The target was the CheY-P phosphatase CheC from Clostridiaceae.

Target sequence: MNYKDLTELQLDALREIGNIGAGNAATALSQMIQKRIDMSVPQVDILTIEDIVSKIGSEEEMVIAVVLRVLGDAPGNVMFLLTMESGYRLLELLIGGKVEGELNEYQLSAFQEIGNILTGAYLNSLVKLTGLTMISSVPAVSNDMLYPLMTTAFIESGQYDEYILSIDAKFLEGDKHIDGHFFYIPRPGSLEKLMERLGLM

Starting binder sequence: RDLPFDFDFDFSGDPEAALEWLLDFLNFLGGDDPEFVDRFSDDLDELAEIAKSGDRVAFFKALLEIAKKMFRAYRKR

The predicted pose of the binder on its target:
């Protein structure tokens, strides 16, 4: 599939996926944290792995990611990724108190639950707008350098020449910012199927 | 043809585990064709040397390029 051939209808549908997904994620965060979470207008792009690394920071930047597999009509990998700073803020909002240093087993388990809910919000927006069946696996949490982590998820998808769907949103509680990065890393053929469905709508 | 992938691959970011996965991937793509597998022996040797260096970013850059090369070669068969 050639990214340059996307119609205005497909581009608008991608933006709608972003708005619904990030909005649902903000709602889920508010319910989990028991505080009002506001959301910025999300940025939606189709990017390469190199573009994503440049946007987030450096290849060696430590990040927290929740990764799951998508089964069904458009299989691939889904990742919700946070910088360490954003991850700490999210944990502090959820559990109270200050969070610093290496994440312990309980903190990583909390991220597994947070990430499952947030990735579900984004995945549900994809399902809603495409009508495709997309079912998620049990998520895995990872705390590692950006480039090894992204590369591992990308390789496991089996797609090496295709672009990644990226949805970035800021989640706001008072003066605190949490930058959320959602990625859908499709298997060969999955992105084309999504775009065809969006074009029909 | 559909490519059944074994997704027991761990998200640890460990070069040794990733190299083992890549070898399994190559053997899967090659099937009964030893010339397909042999085509990548130099690439795998280079990757193993990078793994010994301890430079994880360099390792995963090379891993990605080699995996792309394998998949493209498979698609052309």

Every structure and binding outcome here came from prediction, and none from experiment.

## Mutant 1

The first mutant changed the binder's F to E at position 9 and K to I at position 61, and computed binding fell sharply. In the starting design, loop residue F9 had rested against the target's T152 and E156, while K61, in the third helix, had formed a salt bridge with the target's E59. The mutant could not be placed reliably, so its contacts were unknown. An acid near E156 and the loss of the lysine's charge were both plausible causes.

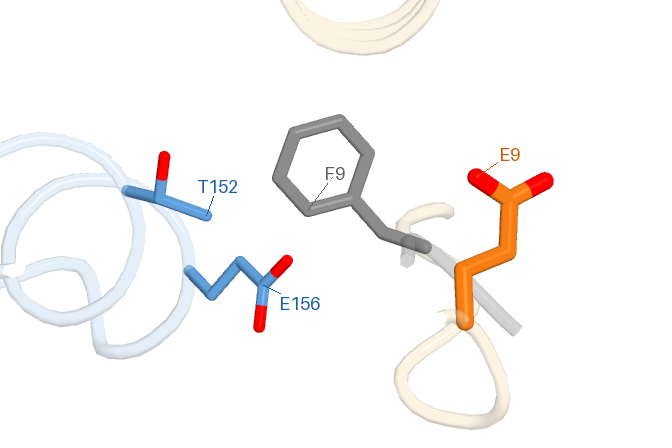
F to E at binder position 9 beside target T152 and E156, with the old side chain gray, the new one orange and target residues blue. The close-ups each come from a single predicted structure, whose polar contacts are dashed; the text counts only contacts that most of the models share.

## Mutant 2

Changing G to N at position 13, R to Y at 56 and K to H at 68 brought a large predicted loss. Binder R56 had paired with the target's D144, K68 had leaned on its Y160, and G13 had grazed its D144 and T152. Again no trustworthy pose emerged. Tyrosine could not have kept the salt bridge, but the blame could not be apportioned.

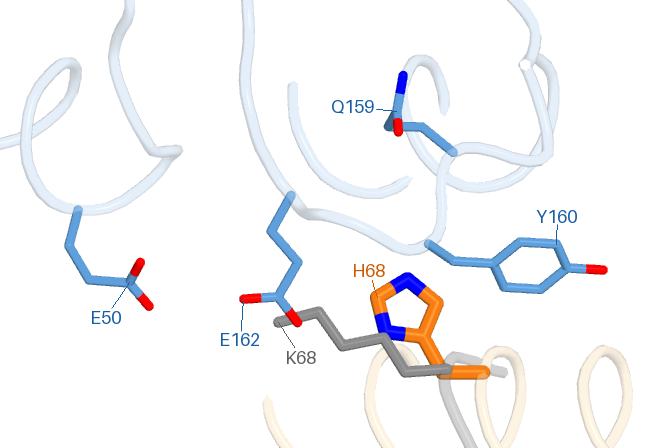
K to H at binder position 68, with target E50, Q159, Y160 and E162.

## Mutant 3

With D to E at position 8 and G to R at 13, computed binding stayed about level. Binder E8 gave up a faint contact with the target's R69, and R13 only brushed the target's D144. Placing a positive charge near an acid had produced no salt bridge. The starting design remained the current lead.

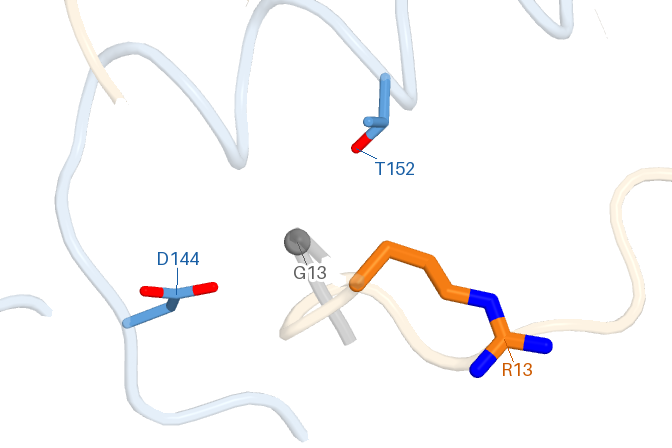
G to R at binder position 13, near target D144 and T152.

## Mutant 4

Computed binding went down with R to E at position 56, K to R at 61 and R to Q at 75. Binder R61 preserved the bridge to the target's E59, and position 75 lost only a marginal contact. The likeliest culprit was E56, which turned an attraction to the target's D144 into a meeting of negative charges.

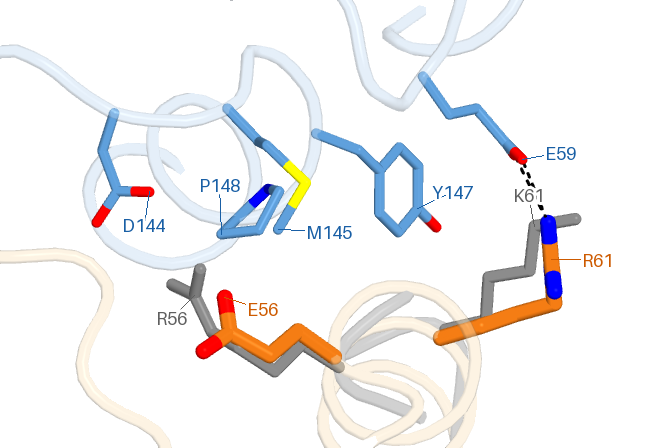
R to E at binder position 56 and K to R at 61, with target E59, D144, M145, Y147 and P148.

## Mutant 5

F to L at position 60, together with R to I at 72, caused a steep predicted loss. The ring of binder F60 had lain against the target's Y147, P148 and T151, and R72 had formed a salt bridge with its D161. The mutant's pose was too uncertain to read. The smaller leucine may have covered that patch poorly, and isoleucine had no charge to offer.

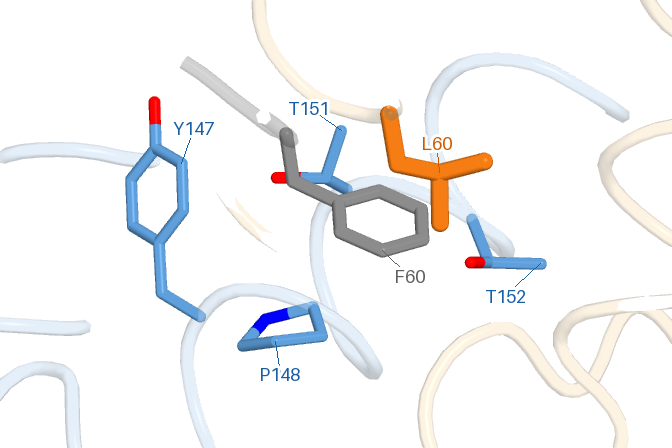
F to L at binder position 60, laid onto the earlier design's pose, with target Y147, P148, T151 and T152.

## Mutant 6

Next came F to Y at position 5, L to F at 64 and A to L at 67, which left computed binding much the same. Binder F64 reached the target's I49, T151 and E162 but left I155, while L67 met the same target residues as the alanine had. Y5 loosened its hold on the target's R187. Either the helix simply tolerated extra bulk, or gains and losses cancelled. None of these mutations was kept.

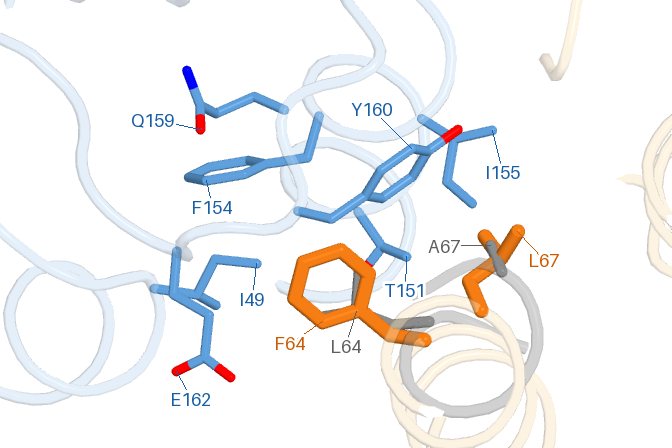
L to F at binder position 64 and A to L at 67, with target I49, T151, F154, I155 and Y160.

## Mutant 7

A to Q at position 18 and V to I at 57 sent computed binding up. Binder I57 kept the valine's contacts with the target's E59 and E60 and added P148, a nonpolar ring suited to its extra carbon. Farther along the helix, F71 gained the target's I155 and G158. Q18 made no lasting contact in this pose, so I57 seemed the likelier contributor, though it was not tested alone. This mutant became the current lead.

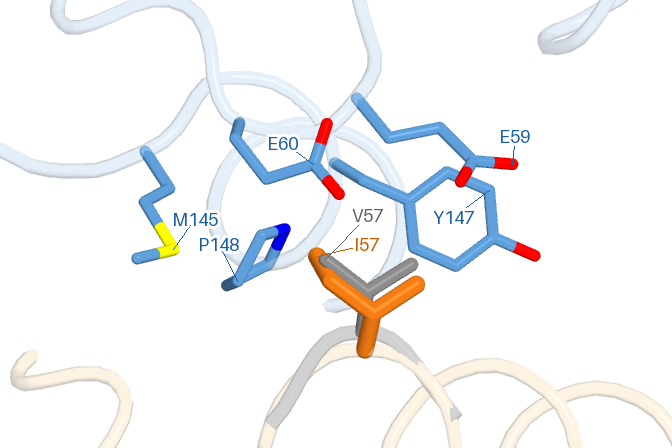
V to I at binder position 57, with target E59, E60 and P148.

## Mutant 8

The combination of F to L at position 5, F to W at 9 and L to K at 23 gave a predicted gain. Binder W9 still touched the target's T152 and E156, and its larger ring extended to V67 and A153. Nearby F11 left A153 and picked up the target's A65, M79 and A140, suggesting that the two aromatics together filled this mostly nonpolar site better. L5 stayed against the target's R187, and K23 lay off the interface. All three mutations entered the current lead.

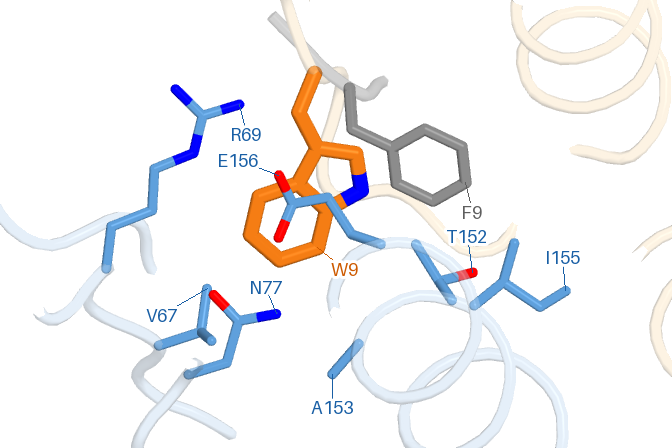
F to W at binder position 9, with target V67, T152, A153 and E156.

## Mutant 9

A predicted loss followed L to Q at position 5, A to V at 67 and R to M at 72. The polar Q5 let go of the target's P75 and R187. In the current lead, R72 had been hydrogen bonding to the backbone of the target's Y160, which methionine's side chain could not do. V67 still touched the target's I155, but F11 lost its newly acquired contacts. Several anchors thus appeared to have loosened at once.

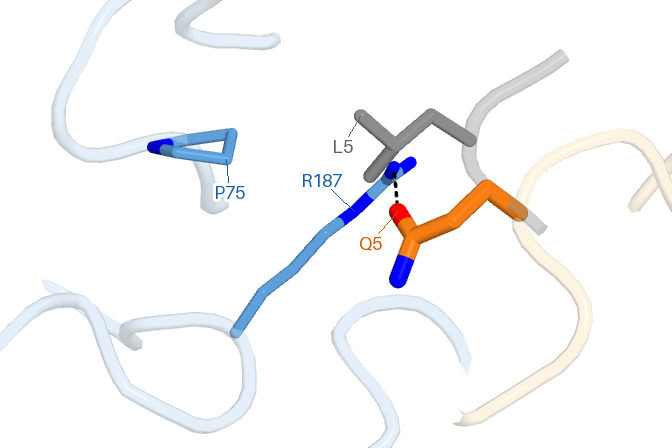
L to Q at binder position 5, with target P75 and R187.

## Mutant 10

Computed binding dropped steeply with I to V at position 57 and R to K at 72. The restored valine no longer reached the target's P148. Lysine kept the positive charge but lost hold of the target's Y160, hinting that arginine's reach and shape mattered. Contacts also thinned at binder L5 and F11, so the damage was not purely local.

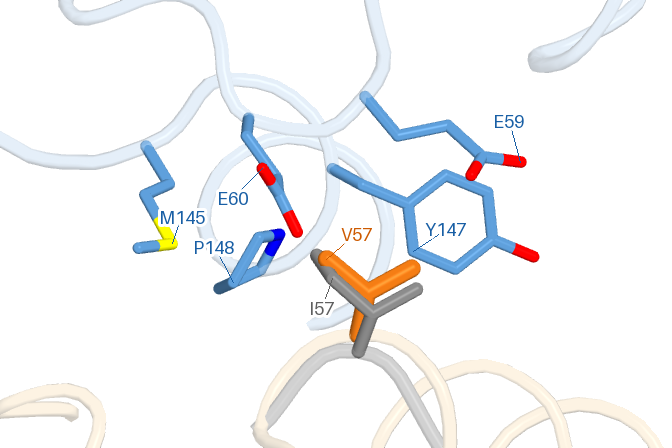
I to V at binder position 57, with target E59, E60 and P148.

## Mutant 11

This mutant carried F to L at position 7, G to A at 13 and R to Y at 75, and computed binding rose. The methyl of binder A13 settled against the target's D144 and P148, which glycine had only skimmed. Y75 gave up a hydrogen bond but lay against the target's Y160 and P188, good partners for an aromatic ring. Binder R56 and I57 also gained the target's M145. The closer packing apparently outweighed the loss of backbone hydrogen bonds at binder positions 7 and 72, and the mutant became the current lead.

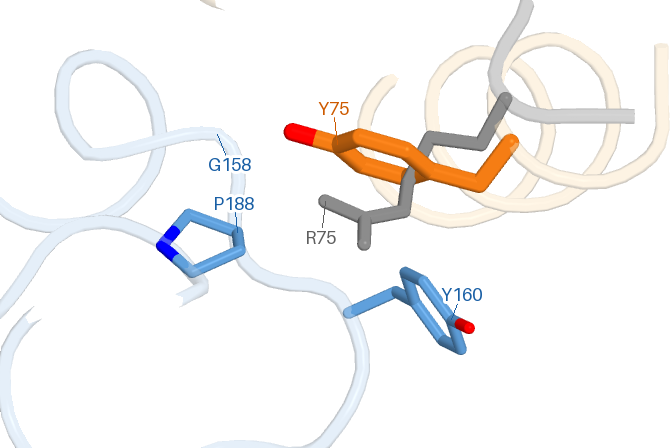
R to Y at binder position 75, with target G158, Y160 and P188.

## Mutant 12

P to D at position 4, D to K at 24 and F to I at 25 made little difference to computed binding. Binder D4 lost the proline's backbone hydrogen bond with the target's R187 and formed no salt bridge in its place. K24 stayed clear of the target, and I25 just grazed the target's I155. These positions seemed tolerant, and the current lead stood.

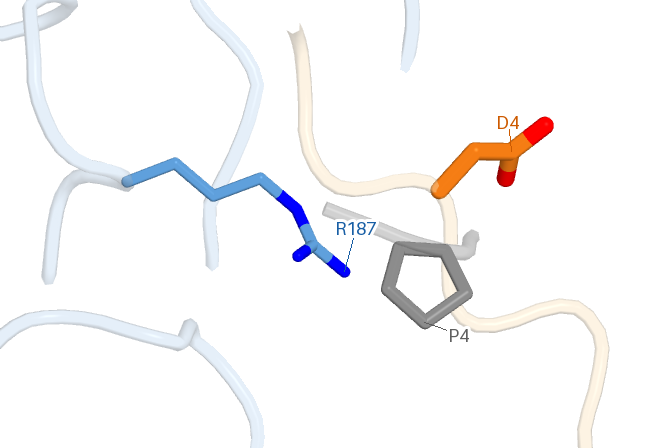
P to D at binder position 4, near target R187.

## Mutant 13

Computed binding also held steady after W to Y at position 21 and K to R at 69. In the binder's first helix, the smaller Y21 kept the target's E156 but lost I155. Position 69 made no stable contact either way. Tyrosine appeared to be an adequate substitute, but neither mutation was carried forward.

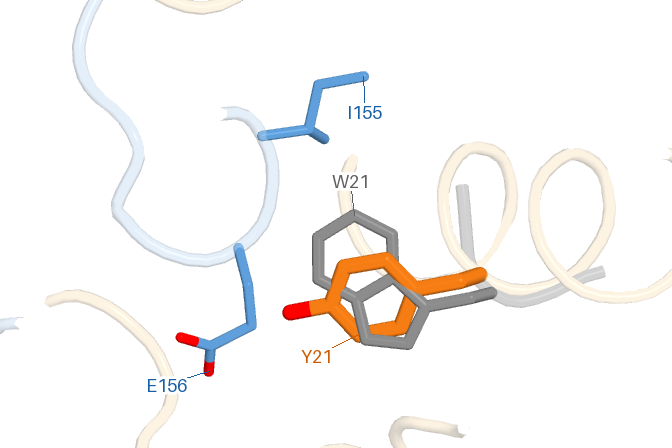
W to Y at binder position 21, with target I155 and E156.

## Mutant 14

D to L at position 8, R to H at 56 and K to R at 68 produced a predicted loss. Binder H56, shorter and usually neutral, kept the target's M145 but lost the salt bridge to D144. R68 stayed on the target's Y160 but dropped the bridge that K68 had been making to E162. With position 8 off the interface, the missing ion pairs were the probable explanation.

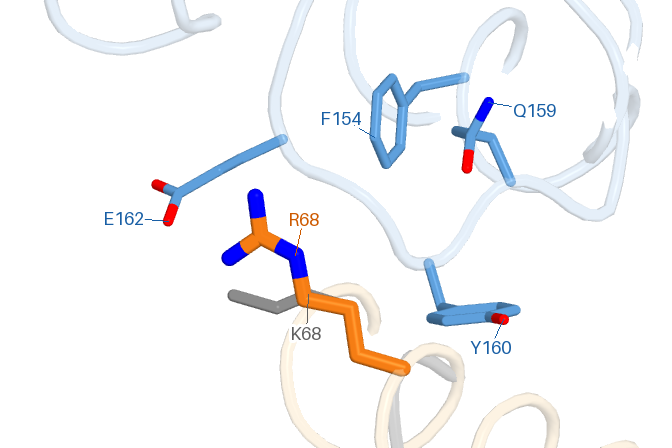
K to R at binder position 68, with target F154, Q159, Y160 and E162.

## Mutant 15

With D to P at position 6, I to W at 57 and K to R at 61, computed binding went down. Binder P6 gained a backbone hydrogen bond with the target's R69 as L5 lost one, and R61 retained the lysine's contacts. W57 touched the target's Y147 but abandoned E60, M145 and P148. Tryptophan was probably too bulky for the niche that isoleucine had filled.

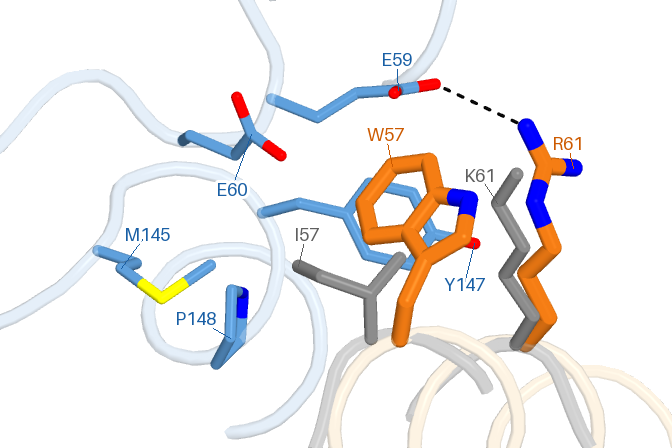
I to W at binder position 57 and K to R at 61, with target E59, E60, M145, Y147 and P148.

## Mutant 16

S to D at position 12, A to V at 13 and Q to A at 18 led to a predicted loss. In the current lead, binder S12 had made a backbone hydrogen bond with the target's T152, and Q18 had come to rest on that same residue. Both contacts vanished. V13 added the target's L149, but binder R56 and I57 slipped off its M145, perhaps because the larger side chain crowded the site.

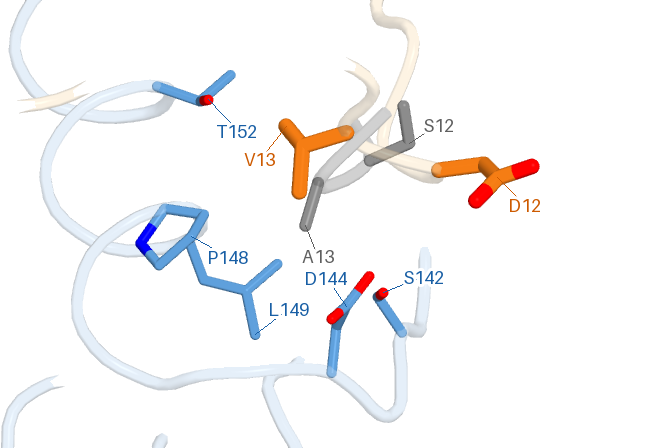
A to V at binder position 13 and S to D at 12, with target S142, D144, P148, L149 and T152.

## The final design

The best design overall was mutant 11, which also carried the mutations of mutants 7 and 8. Its computed binding was far above the starting design's, and its interface was modelled with confidence.

Final binder sequence: RDLPLDLDWDFSADPEAQLEWLKDFLNFLGGDDPEFVDRFSDDLDELAEIAKSGDRIAFFKALLEIAKKMFRAYYKR

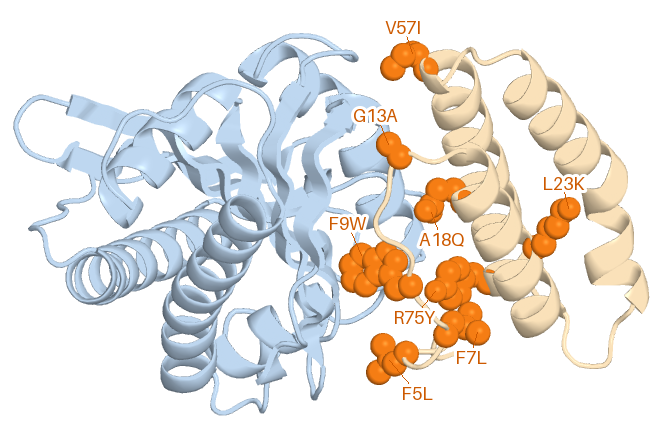
The whole final complex, with the target pale blue, the binder pale orange and side chains that differ from the start as orange spheres.

## What the predictions favored

Because mutations always came in groups, these preferences remained inferences. In the binder's loop, the predictions favored large aromatics, W9 and F11, against the target's V67 and its neighbors. They also favored a nonpolar residue at position 5 by the target's R187, serine at 12 by its T152, and a small alanine at 13 by its D144 and P148.

In the binder's third helix, the favored surface was largely nonpolar. I57 and F60 covered the target's P148 region, L63, L64, A67 and F71 lined its helix from T151 to I155, and Y75 met its Y160 and P188. Binder R56, K61 and K68 supplied positive charges for the target's D144, E59 and E162, while R72 lay against its Y160.

The changes to avoid, judging by the predicted losses, were acids facing the target's D144 or E156, removal of those positive charges, and replacement of binder R72, even by lysine. Shrinking binder F60 was also suspect, as was a side chain either smaller or much larger than isoleucine at position 57.